The target was a response regulator from Pseudomonadota, possibly a single domain of the protein.

Target sequence: MNATSSPRQDRIVVVDDDARIRDLLRRYLTQEGFDVLLAEDAKALARLQTRETIDLIVLDLMLPGKDGLSICR

Starting nanobody, numbered sequentially along the chain: DVQLVESGGGLVQPGGSLRLSCAASGRTSSIFAMGWFRQAPGKEREFVVAIVGRFILKDAVSLEGRFTISRDNAKNTVYLQINSLRPEDTAVYYCASGNSPRSLLRRRPENLDYWGQGTLVTVSS

All structures and changes in binding described here came from computational prediction, and none was measured in the lab.

The first variant combined R54L and I56M in CDR2, and it ranked worse than the starting nanobody. The binder's Arg54 had formed a salt bridge with target Asp60, which leucine could not keep. Both positions retained their backbone hydrogen bonds, and Met56 added a side-chain contact with target Leu59. The lost charge pair was the likelier cost, though the substitutions were not tested separately.

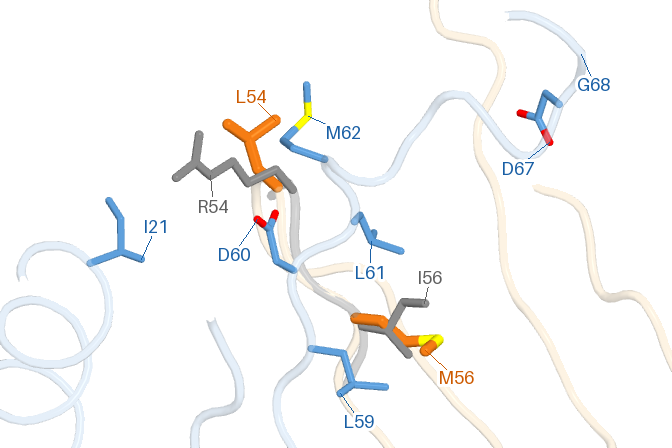
R54L and I56M near target Leu59, Asp60 and Leu61, with old side chains in gray, new ones in orange and target residues in blue. Here and below, any dashes link polar atoms that lie close in one sampled model; the discussion ignores those that don't recur across predictions.

With F55P, also in CDR2, computed binding went down sharply. The binder's Phe55 had nestled among target Ile21, Leu25, Val58, Leu59 and Asp60, whereas the proline variant could not be placed reliably. Proline removes the aromatic ring and constrains the backbone, and either could have mattered.

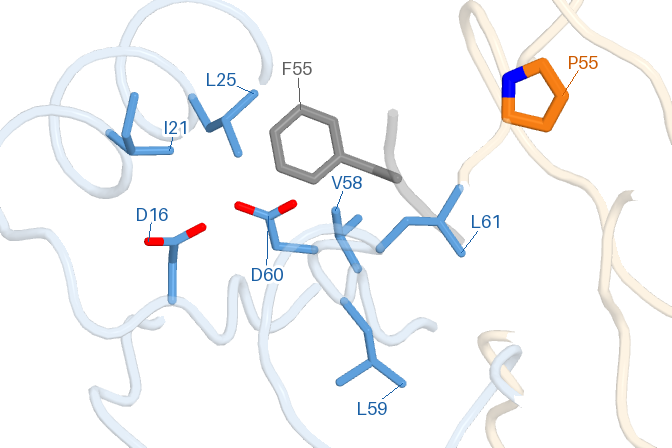
F55P laid onto the earlier pose, near target Ile21, Leu25 and Val58.

F55R scored below the parent sequence. Arginine formed salt bridges with target Asp16 and Asp60 but gave up the contacts with Ile21, Leu25 and Leu59. This site had an acidic edge, yet pairing with it apparently did not repay the loss of hydrophobic contact.

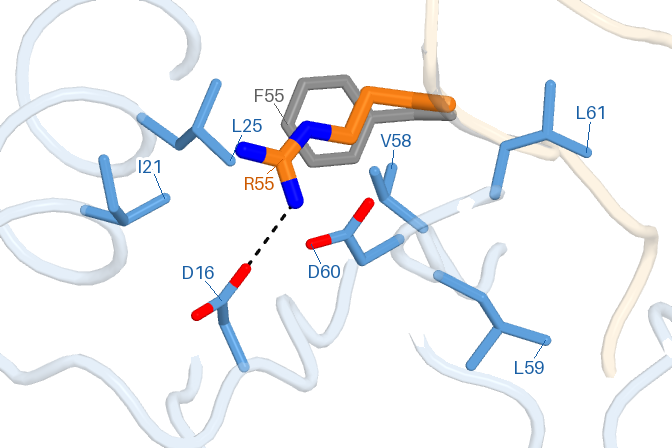
F55R beside target Asp16, Val58 and Asp60.

The CDR2 pair I51G and L57N was far inferior by the score. The binder's Ile51 had touched target Leu61, and its Leu57 had rested against target Leu56. The variant had no dependable bound structure. Stripping away two hydrophobic side chains probably weakened this surface, although the blame could not be divided.

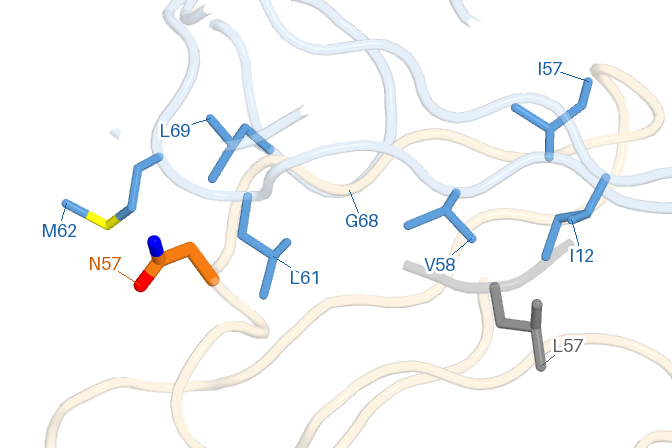
L57N laid onto the earlier pose, near target Ile57, Val58 and Leu61.

Next came F55Y with G98A, which scored above the start and became the parent sequence. Tyrosine kept most of the ring's contacts and added a hydrogen bond to target Asp16, while the contact with Ile21 dropped out. The binder's Pro101 also left target Tyr28. Position 98, in CDR3, made no lasting contact before or after. A ring with a polar tip plausibly suited this partly greasy, partly acidic site, but Ala98 might have helped through loop shape.

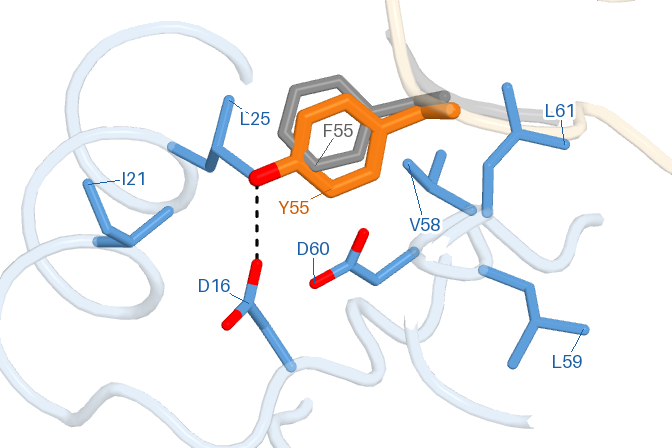
F55Y among target Asp16, Leu25, Val58 and Asp60.

When Y55R was joined by K58L in CDR2, computed binding went down. The binder's Arg55 again paired with target Asp16 and Asp60, and it lost the ring's contact with Leu59. Its Leu58 kept the backbone hydrogen bond and side-chain contact that lysine had made with target Ile57, so suspicion fell mainly on the arginine.

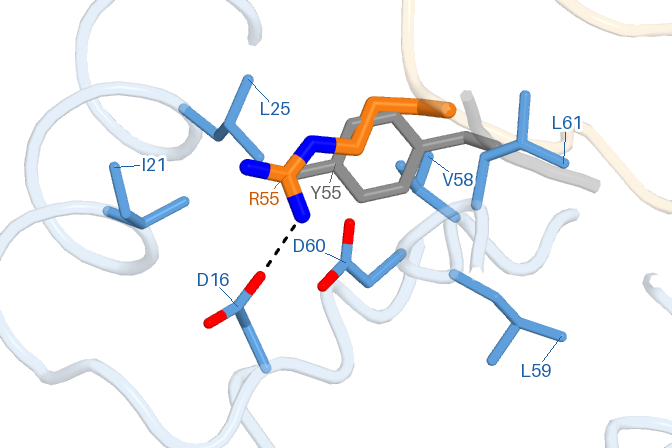
Y55R with target Asp16, Leu25, Leu59 and Asp60.

Y55R with K58I also ranked worse. Arginine made the same salt bridges, this time losing target Leu25. The binder's Ile58 kept only the backbone bond to target Ile57, and its Leu105 picked up target Tyr28. The shared arginine made isoleucine hard to judge.

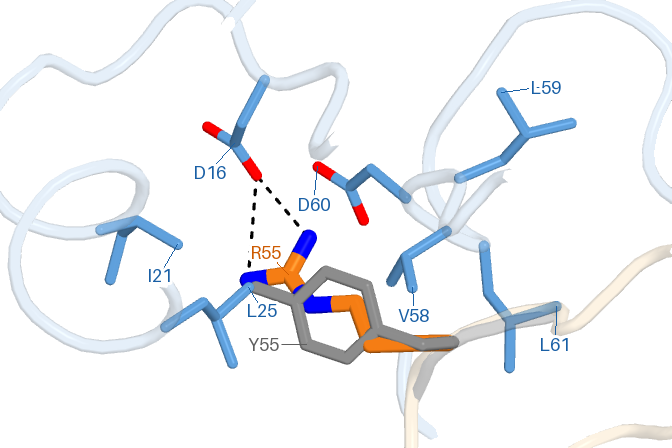
Y55R near target Asp16, Val58, Leu59 and Asp60.

Y55V together with L105R scored far below the parent sequence, and the model found no convincing arrangement for the complex. Valine offered much less reach than the tyrosine ring. In CDR3, a charged side chain replaced the leucine that had lain against target Leu29 and Phe34. Either change could have undone a hydrophobic patch.

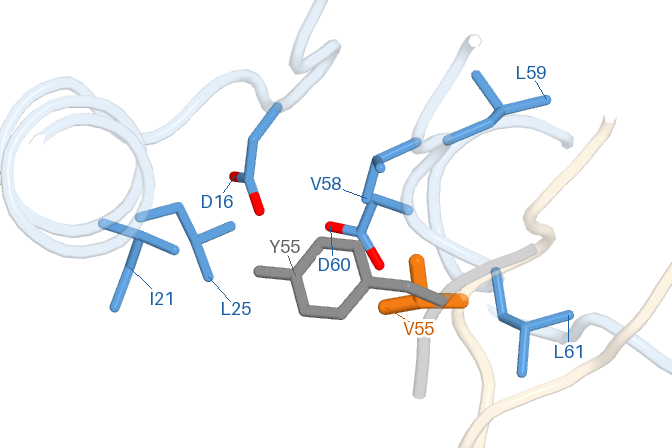
Y55V laid onto the earlier pose, near target Leu25, Val58 and Leu59.

K58F alone was superior by the score and was carried forward. The binder's Phe58 preserved both interactions with target Ile57 and extended to Leu59. Elsewhere, binder Thr68 met target Leu69, while binder Ala60 lost a contact with target Asp55. The nonpolar face of this target strand seemed to suit a hydrophobic neighbor better than a lysine.

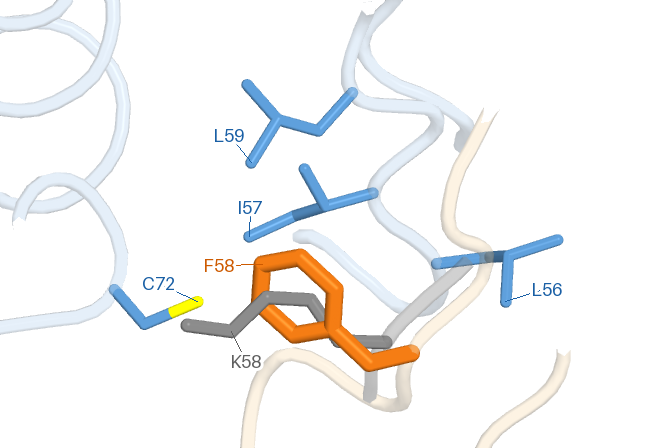
K58F alongside target Ile57 and Leu59.

Y55G sent computed binding down steeply, leaving no trustworthy placement of the binder. Glycine has no side chain to cover target Leu25 and Val58 or to reach Asp16, and it can loosen a loop. This single substitution strengthened the case for position 55 as an anchor.

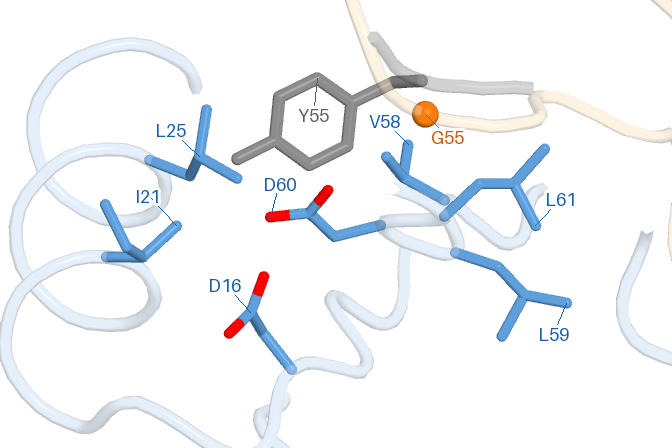
Y55G laid onto the earlier pose, near target Asp16, Leu25 and Val58.

The variant carrying R54K and F58R ranked worse. The binder's Lys54 maintained the salt bridge to target Asp60 and the backbone bond to Leu61. Its Arg58 stayed with target Ile57 but lost Leu59, much like the original lysine. Returning a charge to position 58 was the more probable cause, though Lys54 could have contributed.

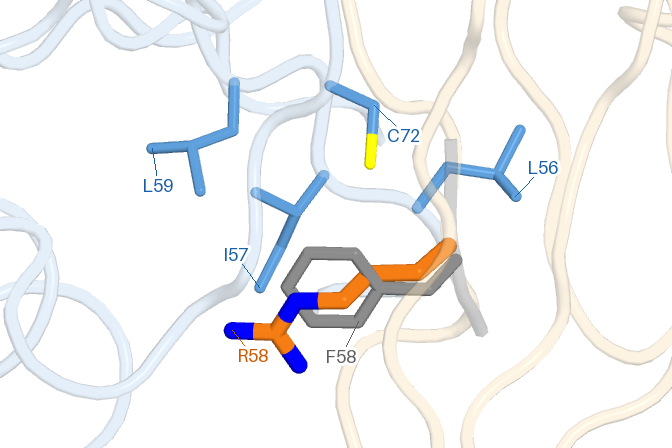
F58R beside target Ile57 and Leu59.

F58I with L104V scored above the parent sequence and replaced it. The binder's Ile58 kept the backbone bond to target Ile57, and its side chain now lay against Leu59 and Leu69 rather than Ile57 and Leu59. Binder Ala60 regained its contact with target Asp55. Neither leucine nor valine at CDR3 position 104 touched the target consistently. A branched aliphatic group may have fitted the two target leucines well, but an indirect effect of Val104 remained possible.

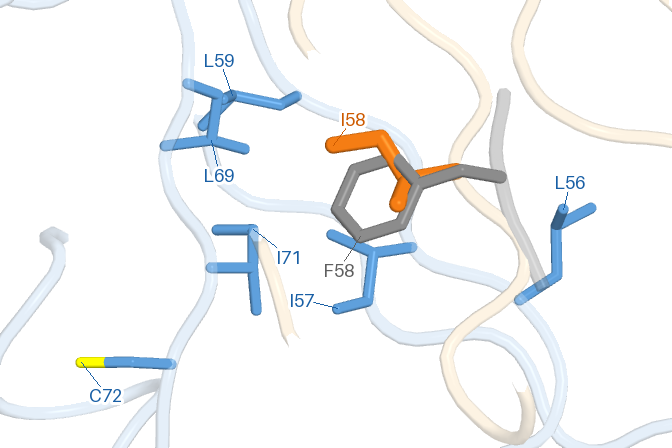
F58I among target Ile57, Leu59 and Leu69.

Y55T with N99S was much inferior by the score. The binder shifted, and its Thr55 left the tyrosine's site to contact target Asp60, Leu61 and Met62. Binder Arg54 lost its salt bridge, and both it and Ile56 lost their backbone bonds, while binder Phe47 and Leu57 found new contacts. Position 99 in CDR3 had no stable partner either way. Threonine was probably too small to hold CDR2 in register.

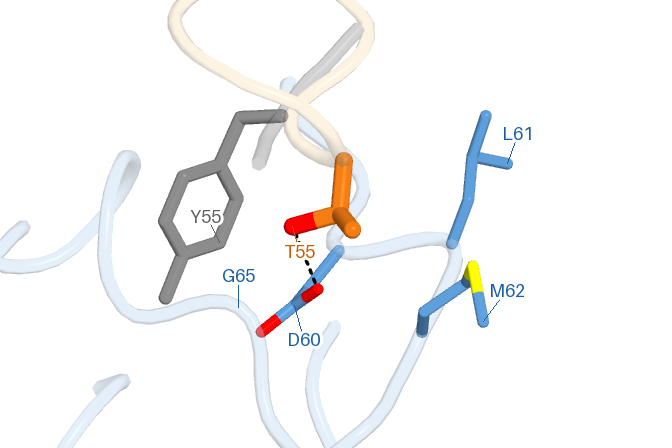
Y55T with the old binder laid onto the new pose, near target Asp60, Leu61 and Met62.

R102P in CDR3 scored about level with the parent sequence and was not kept. Arginine had formed a salt bridge with target Glu32, whereas proline only grazed Tyr28 and Glu32. Binder Ile51 and Pro101 regained contacts with target Leu61 and Tyr28, respectively. Either these compensated or the salt bridge had added little.

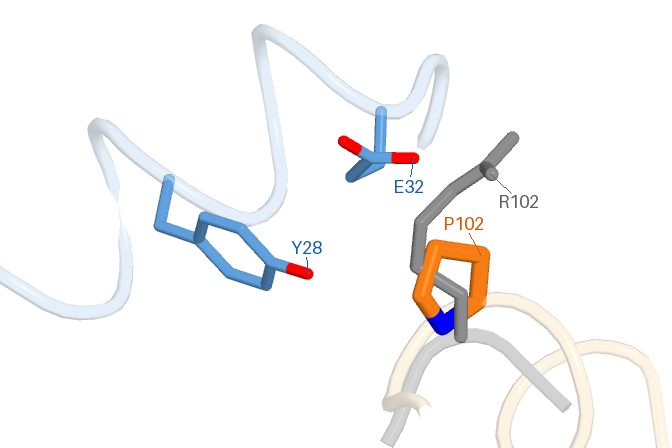
R102P near target Tyr28 and Glu32.

Y55F with R106N left computed binding essentially unchanged, so the parent sequence stayed. Phenylalanine traded the hydrogen bond to target Asp16 for renewed contact with Ile21. In CDR3, Asn106 lost arginine's hydrogen bond to the target's Glu32 backbone and its contact with Phe34. Binder Phe47 and Ile51 gained contacts, and Leu57 lost one. Neither the tyrosine hydroxyl nor Arg106 appeared essential, which cautioned against crediting the earlier gain to tyrosine alone.

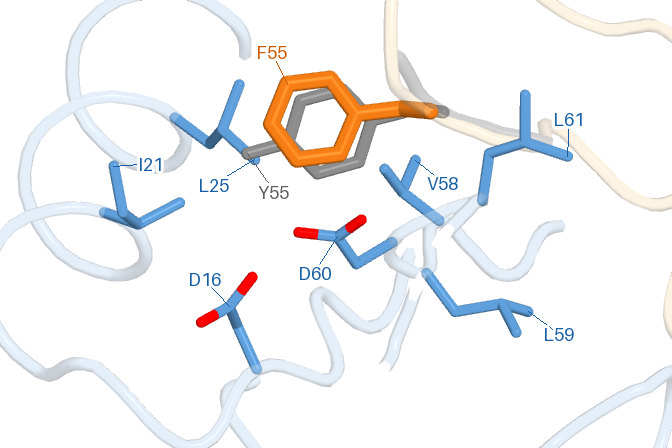
Y55F among target Asp16, Ile21, Leu25 and Val58.

Y55R on its own ranked worse. Arginine again paired with target Asp16 and Asp60 while losing Leu59, and the binder's Arg54 lost its own bridge to Asp60, perhaps through competition. Several other nonpolar contacts were rearranged. This suggested that Arg55 could have accounted for the declines when it accompanied K58L or K58I.

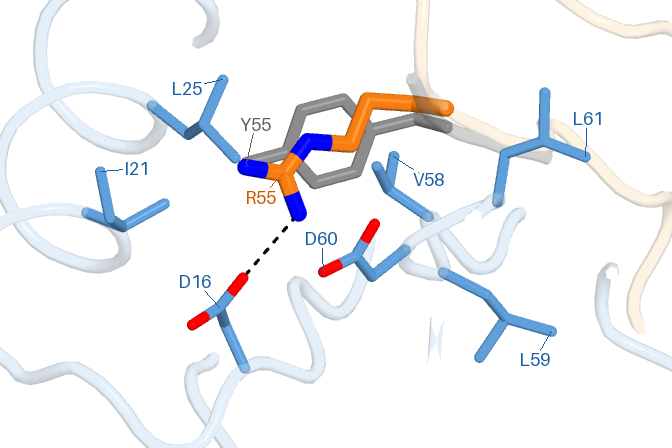
Y55R beside target Asp16, Leu25, Val58 and Asp60.

The best design overall was the variant that introduced F58I and L104V, and it differed from the start by F55Y, K58I, G98A and L104V. It ranked far better than the starting nanobody, with moderate confidence in the predicted interface.

Its sequence was: DVQLVESGGGLVQPGGSLRLSCAASGRTSSIFAMGWFRQAPGKEREFVVAIVGRYILIDAVSLEGRFTISRDNAKNTVYLQINSLRPEDTAVYYCASANSPRSVLRRRPENLDYWGQGTLVTVSS

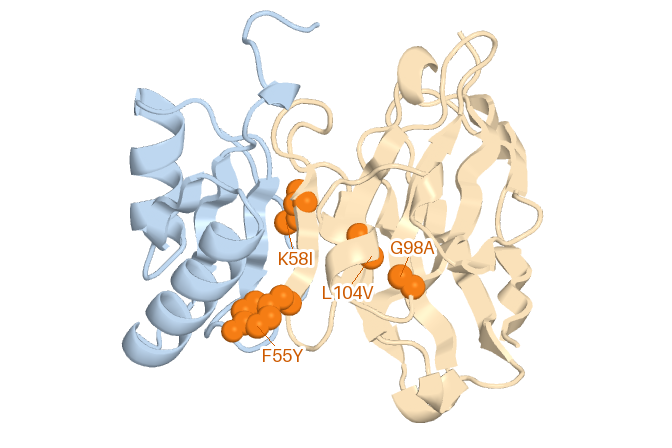
The final complex, with the target in pale blue, the binder in pale orange and side chains that differ from the start as orange spheres.

Taken together, the predictions favored a CDR2 that ran along the target from Ile57 to Leu61, held by backbone hydrogen bonds from binder positions 54, 56 and 58. The clearest preference was for tyrosine or phenylalanine at binder position 55, against target Leu25, Val58 and Leu59. Binder position 58 did best with a hydrophobic residue, such as isoleucine or phenylalanine, that reached target Leu59. With less certainty, the predictions supported a positive charge at binder position 54 facing target Asp16 and Asp60, and hydrophobic side chains at binder positions 51, 57 and 105.

The binder's Ala60 against target Ile54, Asp55 and Ile57, and its Arg107 paired with target Asp10, belonged to the interface but were never varied, while its Arg102 and Arg106 appeared replaceable. The things to avoid were small residues or proline at position 55, a likely penalty for charge at position 58, and trading the aromatic anchor for arginine, which scored lower every time despite its salt bridges.